The target, a MIP18 family-like domain-containing protein, had the sequence: MAKVTEEQVREALTDVIDPEIGLNVVDLGLVYRCEVDEEGVVEVDMTLTALGCPLGDQIVSQAKQAIERLDGVKEARVRLVWNPPWRPDMMSERARMLLGF

The starting antibody Fv had the sequence: VH: EVQLVESGGGLVKPGGSLRLSCAASGFTFSKYTMHWVRQTPEKRLEWVATIMRGSGITYFPDSVKGRFTISRDNAKNSLYLQMNSLRAEDTAVYYCARDELEYFSLRFIVMGVWGQGTTVTVSS VL: DIVMTQTPLSLSVTPGQPASISCKSSQRPSHSVIRSLVNWYLQKPGQSPQLLIYYNSNRASGVPDRFSGSGSGTDFTLKISRVEAEDVGVYYCMQSLGFQITFGGGTKVEIK

The site comprised a target loop running from Val16 to Asn24 and the surrounding surface, including helices bearing Glu11, Thr14 and Asp15, Gln62 to Arg69, and Arg94 to Leu99. In the antibody's heavy chain (HC), CDR-H2 lay around Asp15 and CDR-H3 crossed the loop. The light chain (LC) approached Pro19, Ile21 and the target's C-terminal end.

All structures and effects on binding described here were computed, and none was measured. Antibody residues carry the prefix HC or LC, target residues carry none, and numbering is sequential along each chain. Each candidate was made from, and compared with, the best design so far, called the incumbent.

## Candidate 1: HC Ser55 and LC Phe99

The first candidate combined HC Ser55 to Lys with LC Phe99 to Ile. The serine had hydrogen-bonded to Asp15 through its side chain and to Asp15, Gln65 and Arg69 through its backbone, while the phenylalanine rested against Pro19. The pair was predicted to diminish binding. No reliable bound arrangement emerged. Lysine may have been too long for the serine's niche, but the two effects could not be separated.

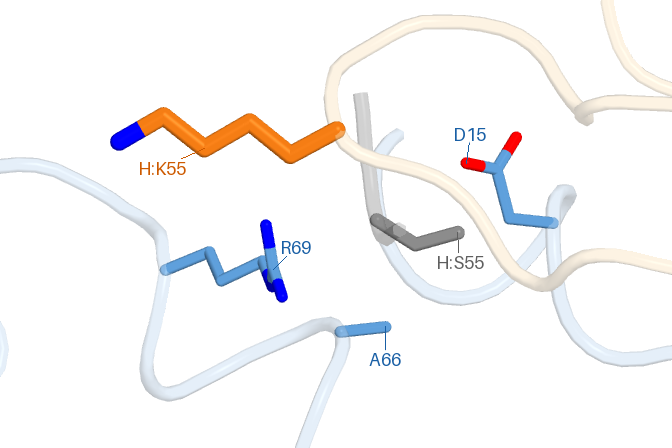
HC Ser55 to Lys is overlaid on the earlier pose, with the old side chain gray, the new one orange, and target Asp15, Ala66 and Arg69 blue. Here and below, any dashes link polar atoms that lie close in one sampled model; the text goes by what most predictions agree on, which may be fewer bonds.

## Candidate 2: HC Gly56

HC Gly56 to His altered a residue whose backbone hydrogen-bonded to Gln65. Predicted binding diminished, and the antibody could not be placed with confidence. The loop may have needed glycine's small size or unusual backbone freedom.

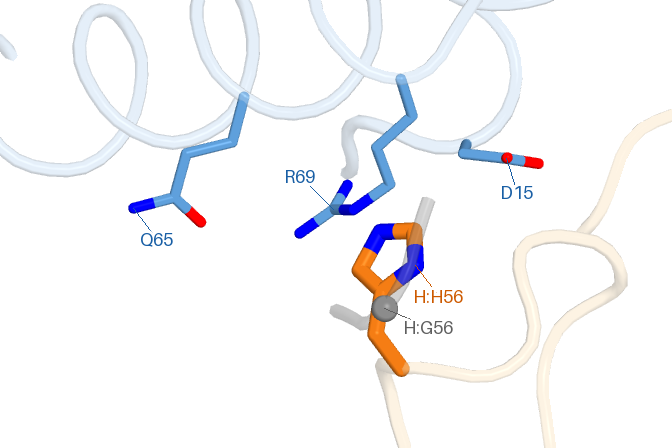
HC Gly56 to His is shown with Asp15, Gln65 and Arg69.

## Candidate 3: HC Arg53

HC Arg53 to Gly removed a side chain that formed salt bridges with Glu11 and Asp15 and hydrogen bonds with Thr14 and the Glu11 backbone. This mutation was predicted to diminish binding. The resulting contacts were uncertain, but losing a positive charge opposite an acidic patch was a plausible cause.

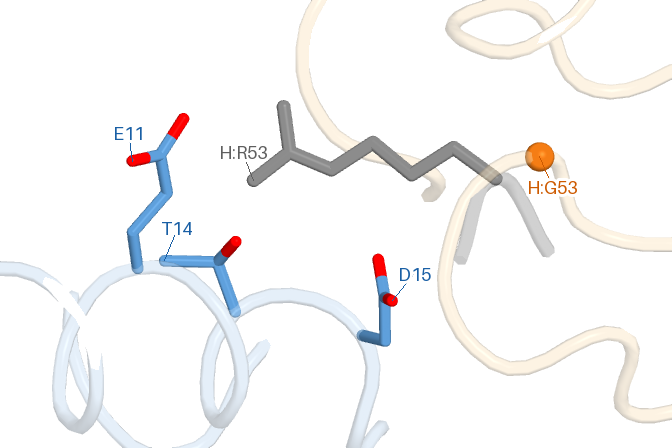
HC Arg53 to Gly appears beside Glu11, Thr14 and Asp15.

## Candidate 4: HC Tyr59 and LC Phe99

HC Tyr59 to Asp was paired with LC Phe99 to Trp. The tyrosine had grazed Ile17 and Gln62, and the phenylalanine had lain against Pro19. Together the mutations diminished predicted binding, leaving no dependable model of the complex. Either the added charge or the larger ring could have been responsible.

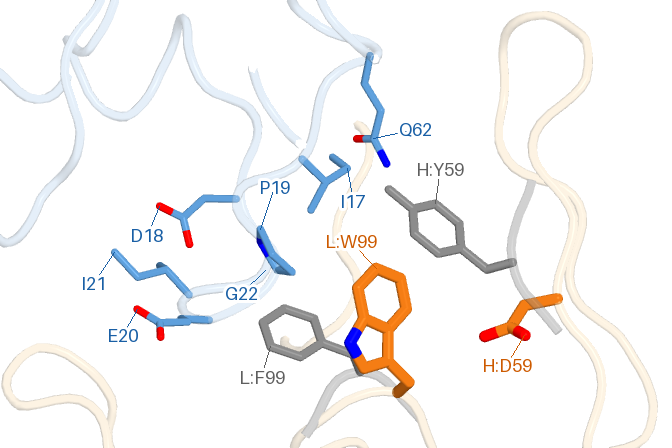
HC Tyr59 to Asp and LC Phe99 to Trp are shown with Ile17 through Gly22 and Gln62.

## Candidate 5: LC Phe99

LC Phe99 to Asn changed the partner of Pro19 on its own. Binding was predicted to diminish, and the bound geometry remained unresolved. Aromatic rings stack well against proline, and a small polar amide probably made a poor substitute.

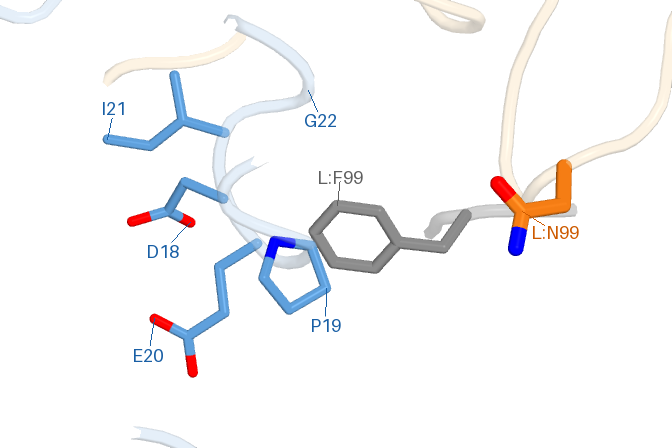
LC Phe99 to Asn is drawn with the loop from Asp18 through Gly22.

## Candidate 6: HC Ser105

HC Ser105 to Thr added a methyl group to a side chain that hydrogen-bonded to the Gly22 backbone. The prediction was for diminished binding, with no trustworthy placement of the antibody. Since threonine retained the hydroxyl, its branch may have crowded the loop or turned that group away.

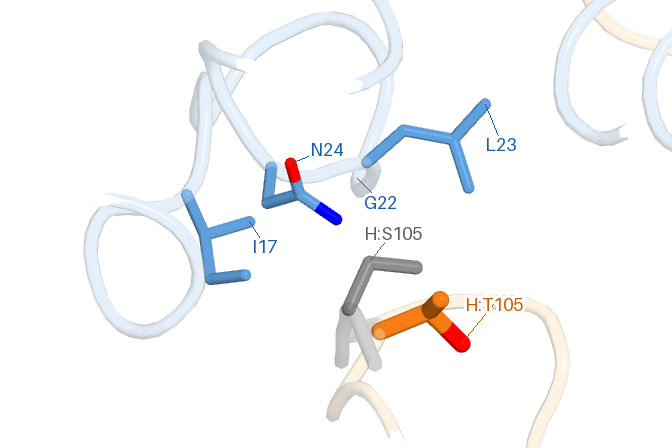
HC Ser105 to Thr is shown with Ile17, Gly22, Leu23 and Asn24.

## Candidate 7: HC Met52

HC Met52 to Gln replaced a side chain nestled against Asp15 and Ile17. It too was predicted to diminish binding, so the starting design remained the incumbent. New contacts could not be assigned, but a polar amide probably suited the hydrocarbon of Ile17 less well than methionine did.

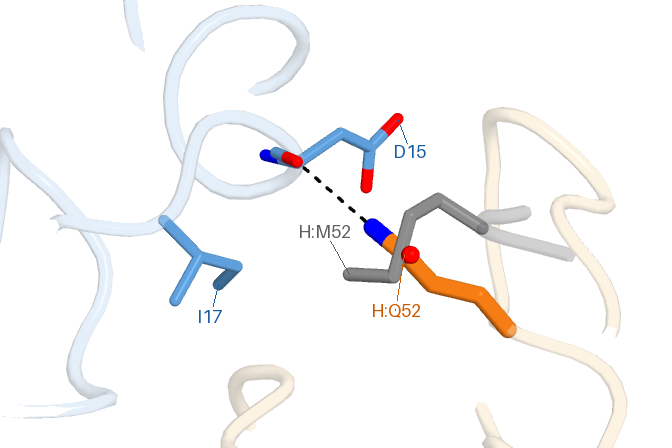
HC Met52 to Gln appears with Asp15 and Ile17.

## Candidate 8: HC Phe104

HC Phe104 to Pro replaced a CDR-H3 ring that only brushed Ile17. The mutation was predicted to boost binding greatly and was carried forward. Proline made just a glancing contact with Thr14, while the HC Arg53 backbone gained a hydrogen bond to Asp15. Direct contact hardly explained so large an effect; proline may instead have stiffened the loop in a suitable shape.

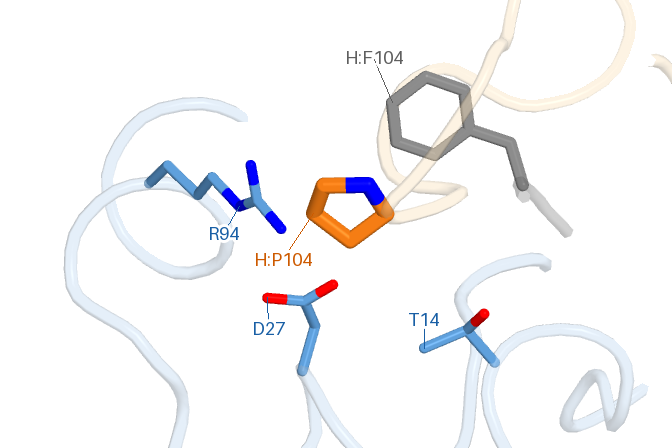
HC Phe104 to Pro is shown with Thr14, Asp27 and Arg94, the old binder overlaid on the new pose.

## Candidate 9: HC Tyr59 and LC Leu37

This candidate joined HC Tyr59 to Ile with LC Leu37 to Met. The tyrosine had lightly touched Ile17 and Gln62, and the leucine had packed against Leu98. Predicted binding diminished relative to the new incumbent. Isoleucine found no lasting contact, and methionine only skimmed Leu98. CDR-H3 gained contacts with Glu11, Thr14 and Ile17, but HC Met52 lost its packing and HC Arg53 its backbone bond to Asp15. A loosened CDR-H2 was a possible cause, attributable to neither mutation alone.

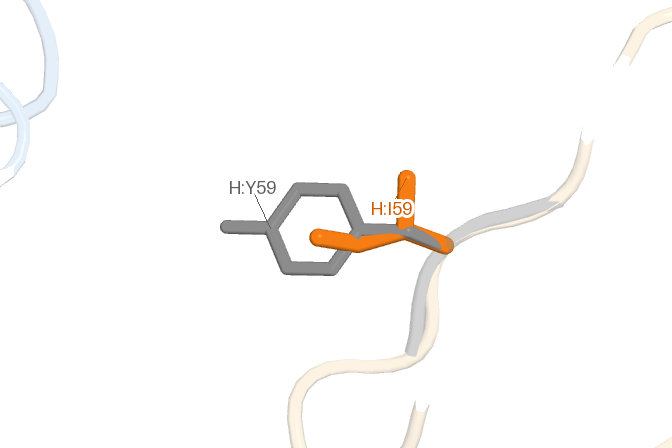
HC Tyr59 to Ile is shown with the old binder overlaid on the new pose and no target residue near enough to draw.

## Candidate 10: HC Tyr59

HC Tyr59 to Phe removed only the hydroxyl from the ring bordering Ile17 and Gln62. This was predicted to diminish binding sharply. Phenylalanine kept a faint contact with Gln62, and HC Arg53 again lost its backbone bond to Asp15. The hydroxyl, absent from every replacement tried here, may have helped position CDR-H2, although the contacts did not explain the size of the loss.

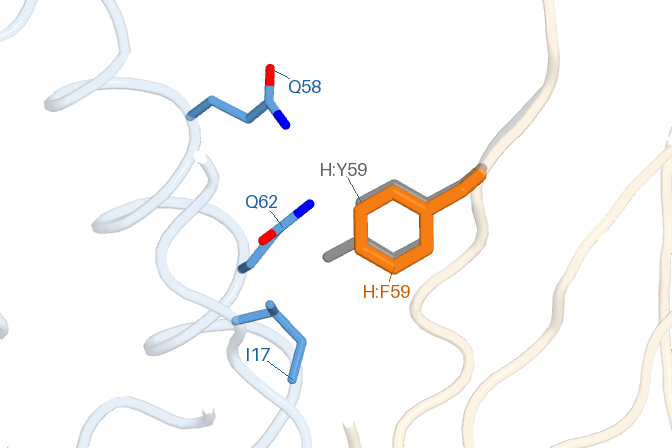
HC Tyr59 to Phe is drawn with Ile17, Gln58 and Gln62.

## Candidate 11: LC Val33 and LC Ile34

LC Val33 to Leu and LC Ile34 to Val altered CDR-L1 neighbours that touched Phe101 and Ile21, respectively, in the incumbent. The pair boosted predicted binding, and both mutations were kept. Leucine reached Trp86 and Pro88 as well as Phe101, while valine preserved the Ile21 contact. Fuller coverage of this hydrophobic patch was a likely reason, though neither mutation was tested alone.

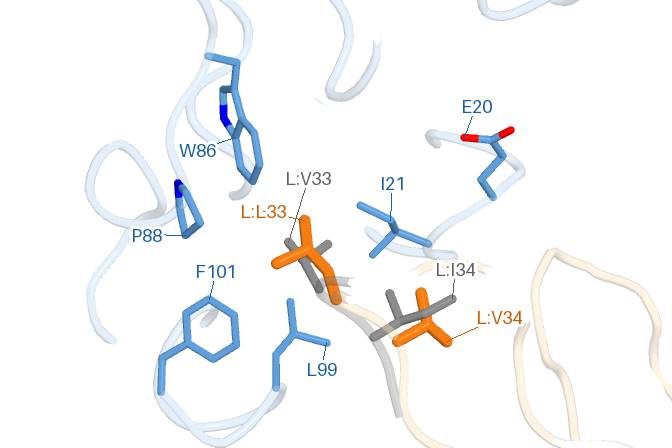
LC Val33 to Leu and LC Ile34 to Val appear with Ile21, Trp86, Pro88 and Phe101.

## Candidate 12: HC Gly56

HC Gly56 to Leu placed a hydrophobic side chain where the backbone had bonded to Gln65. Binding was predicted to diminish greatly. Leucine lay against Gln65 and Arg69, but the antibody shifted. Although CDR-H3 gained packing, the Gln65 bond disappeared, as did bonds from HC Arg53 to the Glu11 backbone and from the HC Ser55 backbone to Asp15. As with histidine, added bulk seemed incompatible with this polar network.

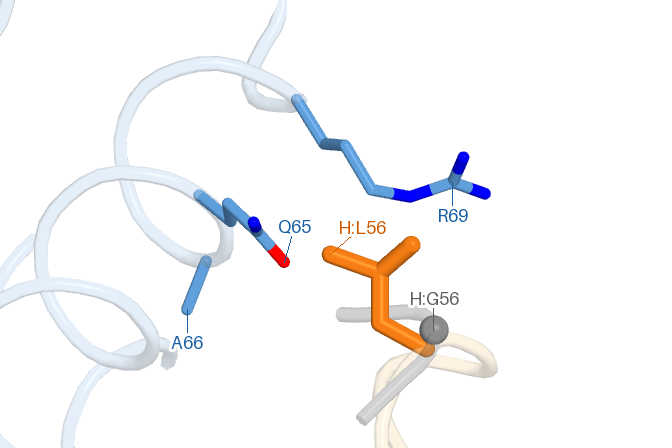
HC Gly56 to Leu is shown with Gln65, Ala66 and Arg69.

## Candidate 13: HC Leu106

HC Leu106 to Ser shortened a side chain that contacted Asp27, Arg94, Ala95 and Leu98. Predicted to boost binding, this candidate became the incumbent. The serine's backbone hydrogen-bonded to that of Gly22, and HC Tyr103 gained a bond to Glu11 and packing against Thr14 and Arg94. Meanwhile HC Ile57 lost touch with Val16, as did LC Arg35 and LC Leu37 with Leu98. The smaller residue may have let CDR-H3 settle against the target loop, outweighing these losses.

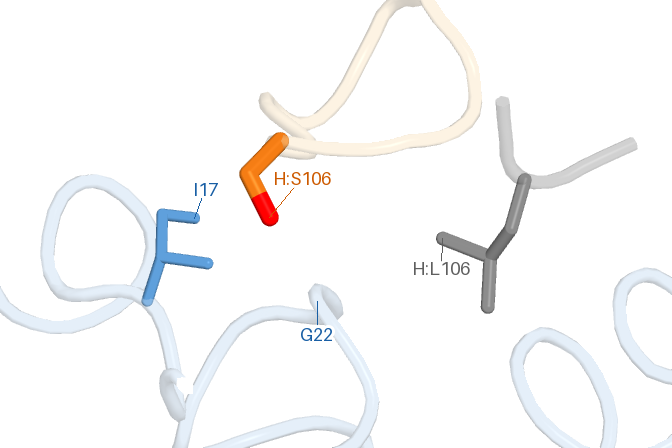
HC Leu106 to Ser is shown with Ile17 and Gly22, the old binder overlaid on the new pose.

## Candidate 14: HC Gly54

HC Gly54 to Glu introduced a negative charge at a residue whose backbone bonded to Asp15. Predicted binding was essentially unchanged, and the incumbent was retained. The bond persisted and glutamate added no contact, suggesting that this position contributed mainly through its backbone.

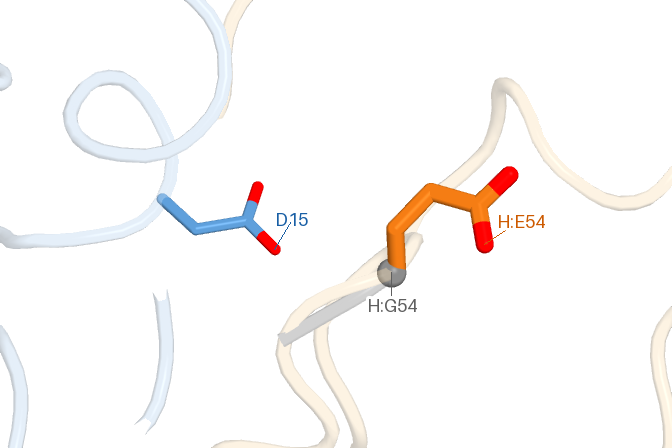
HC Gly54 to Glu appears beside Asp15.

## Candidate 15: HC Ser55

HC Ser55 to Ala removed the hydroxyl bonded to Asp15 from a residue that also engaged Gln65, Ala66 and Arg69. The mutation was predicted to diminish binding and was not kept. Alanine merely grazed Arg69, and HC Gly56 lost its bond to Gln65, although HC Ile57 regained Val16. The hydroxyl probably held the neighbouring backbone in position for hydrogen bonding.

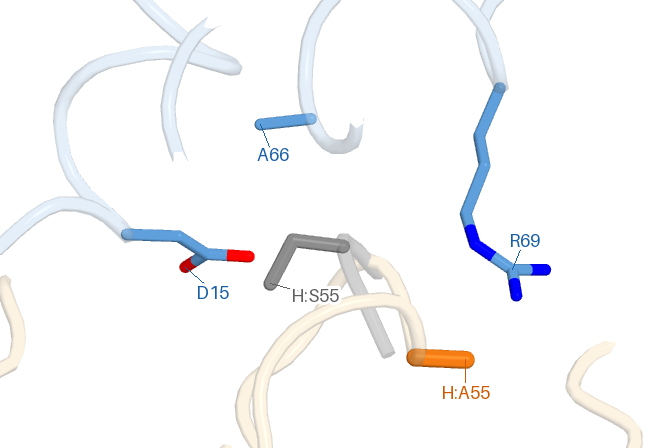
HC Ser55 to Ala is drawn with Asp15, Ala66 and Arg69.

## The resulting design and the target's preferences

The best design overall was candidate 13, with the sequence: VH: EVQLVESGGGLVKPGGSLRLSCAASGFTFSKYTMHWVRQTPEKRLEWVATIMRGSGITYFPDSVKGRFTISRDNAKNSLYLQMNSLRAEDTAVYYCARDELEYPSSRFIVMGVWGQGTTVTVSS VL: DIVMTQTPLSLSVTPGQPASISCKSSQRPSHSLVRSLVNWYLQKPGQSPQLLIYYNSNRASGVPDRFSGSGSGTDFTLKISRVEAEDVGVYYCMQSLGFQITFGGGTKVEIK

It carried HC Phe104 to Pro, HC Leu106 to Ser, LC Val33 to Leu and LC Ile34 to Val. Together these were predicted to boost binding greatly over the start, and the interface was modelled with confidence.

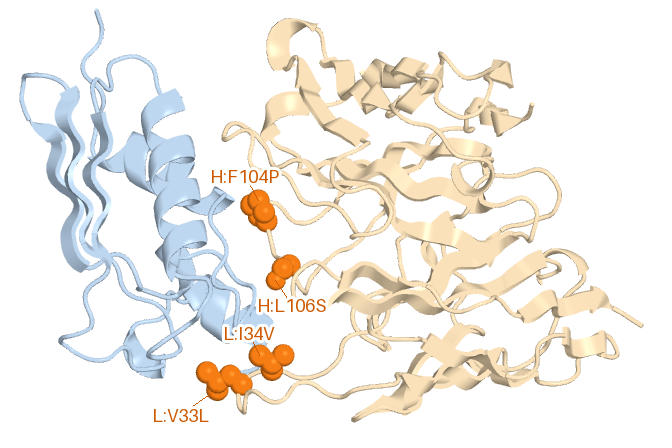
The final complex is shown with the target pale blue, the antibody pale orange, and side chains differing from the start as orange spheres.

The predictions favored a closely fitted polar network around Asp15, with a positive side chain at HC 53, a small hydroxyl at HC 55 and glycine at HC 56. Beside it they favored nonpolar methionine at HC 52 against Ile17, and tyrosine at HC 59, which hydrogen-bonded to Gln62 in the final model.

In CDR-H3 they favored proline at HC 104 and serines at HC 105 and HC 106 facing the Gly22 backbone. HC Tyr103 and HC Phe108 supplied aromatic packing, the latter against Leu23, Leu98 and Leu99, though neither was varied. In the light chain, the preferences were aliphatic leucine and valine together at LC 33 and LC 34, near Phe101 and Ile21, and phenylalanine at LC 99.

The predictions argued against adding bulk at HC 56, branching at HC 105, placing polar amides at HC 52 or LC 99, and removing the HC Arg53 side chain or the hydroxyls of HC Ser55 and HC Tyr59. Overall, they favored side chains that let the loops keep their hydrogen bonds to the target over those that simply offered more packing.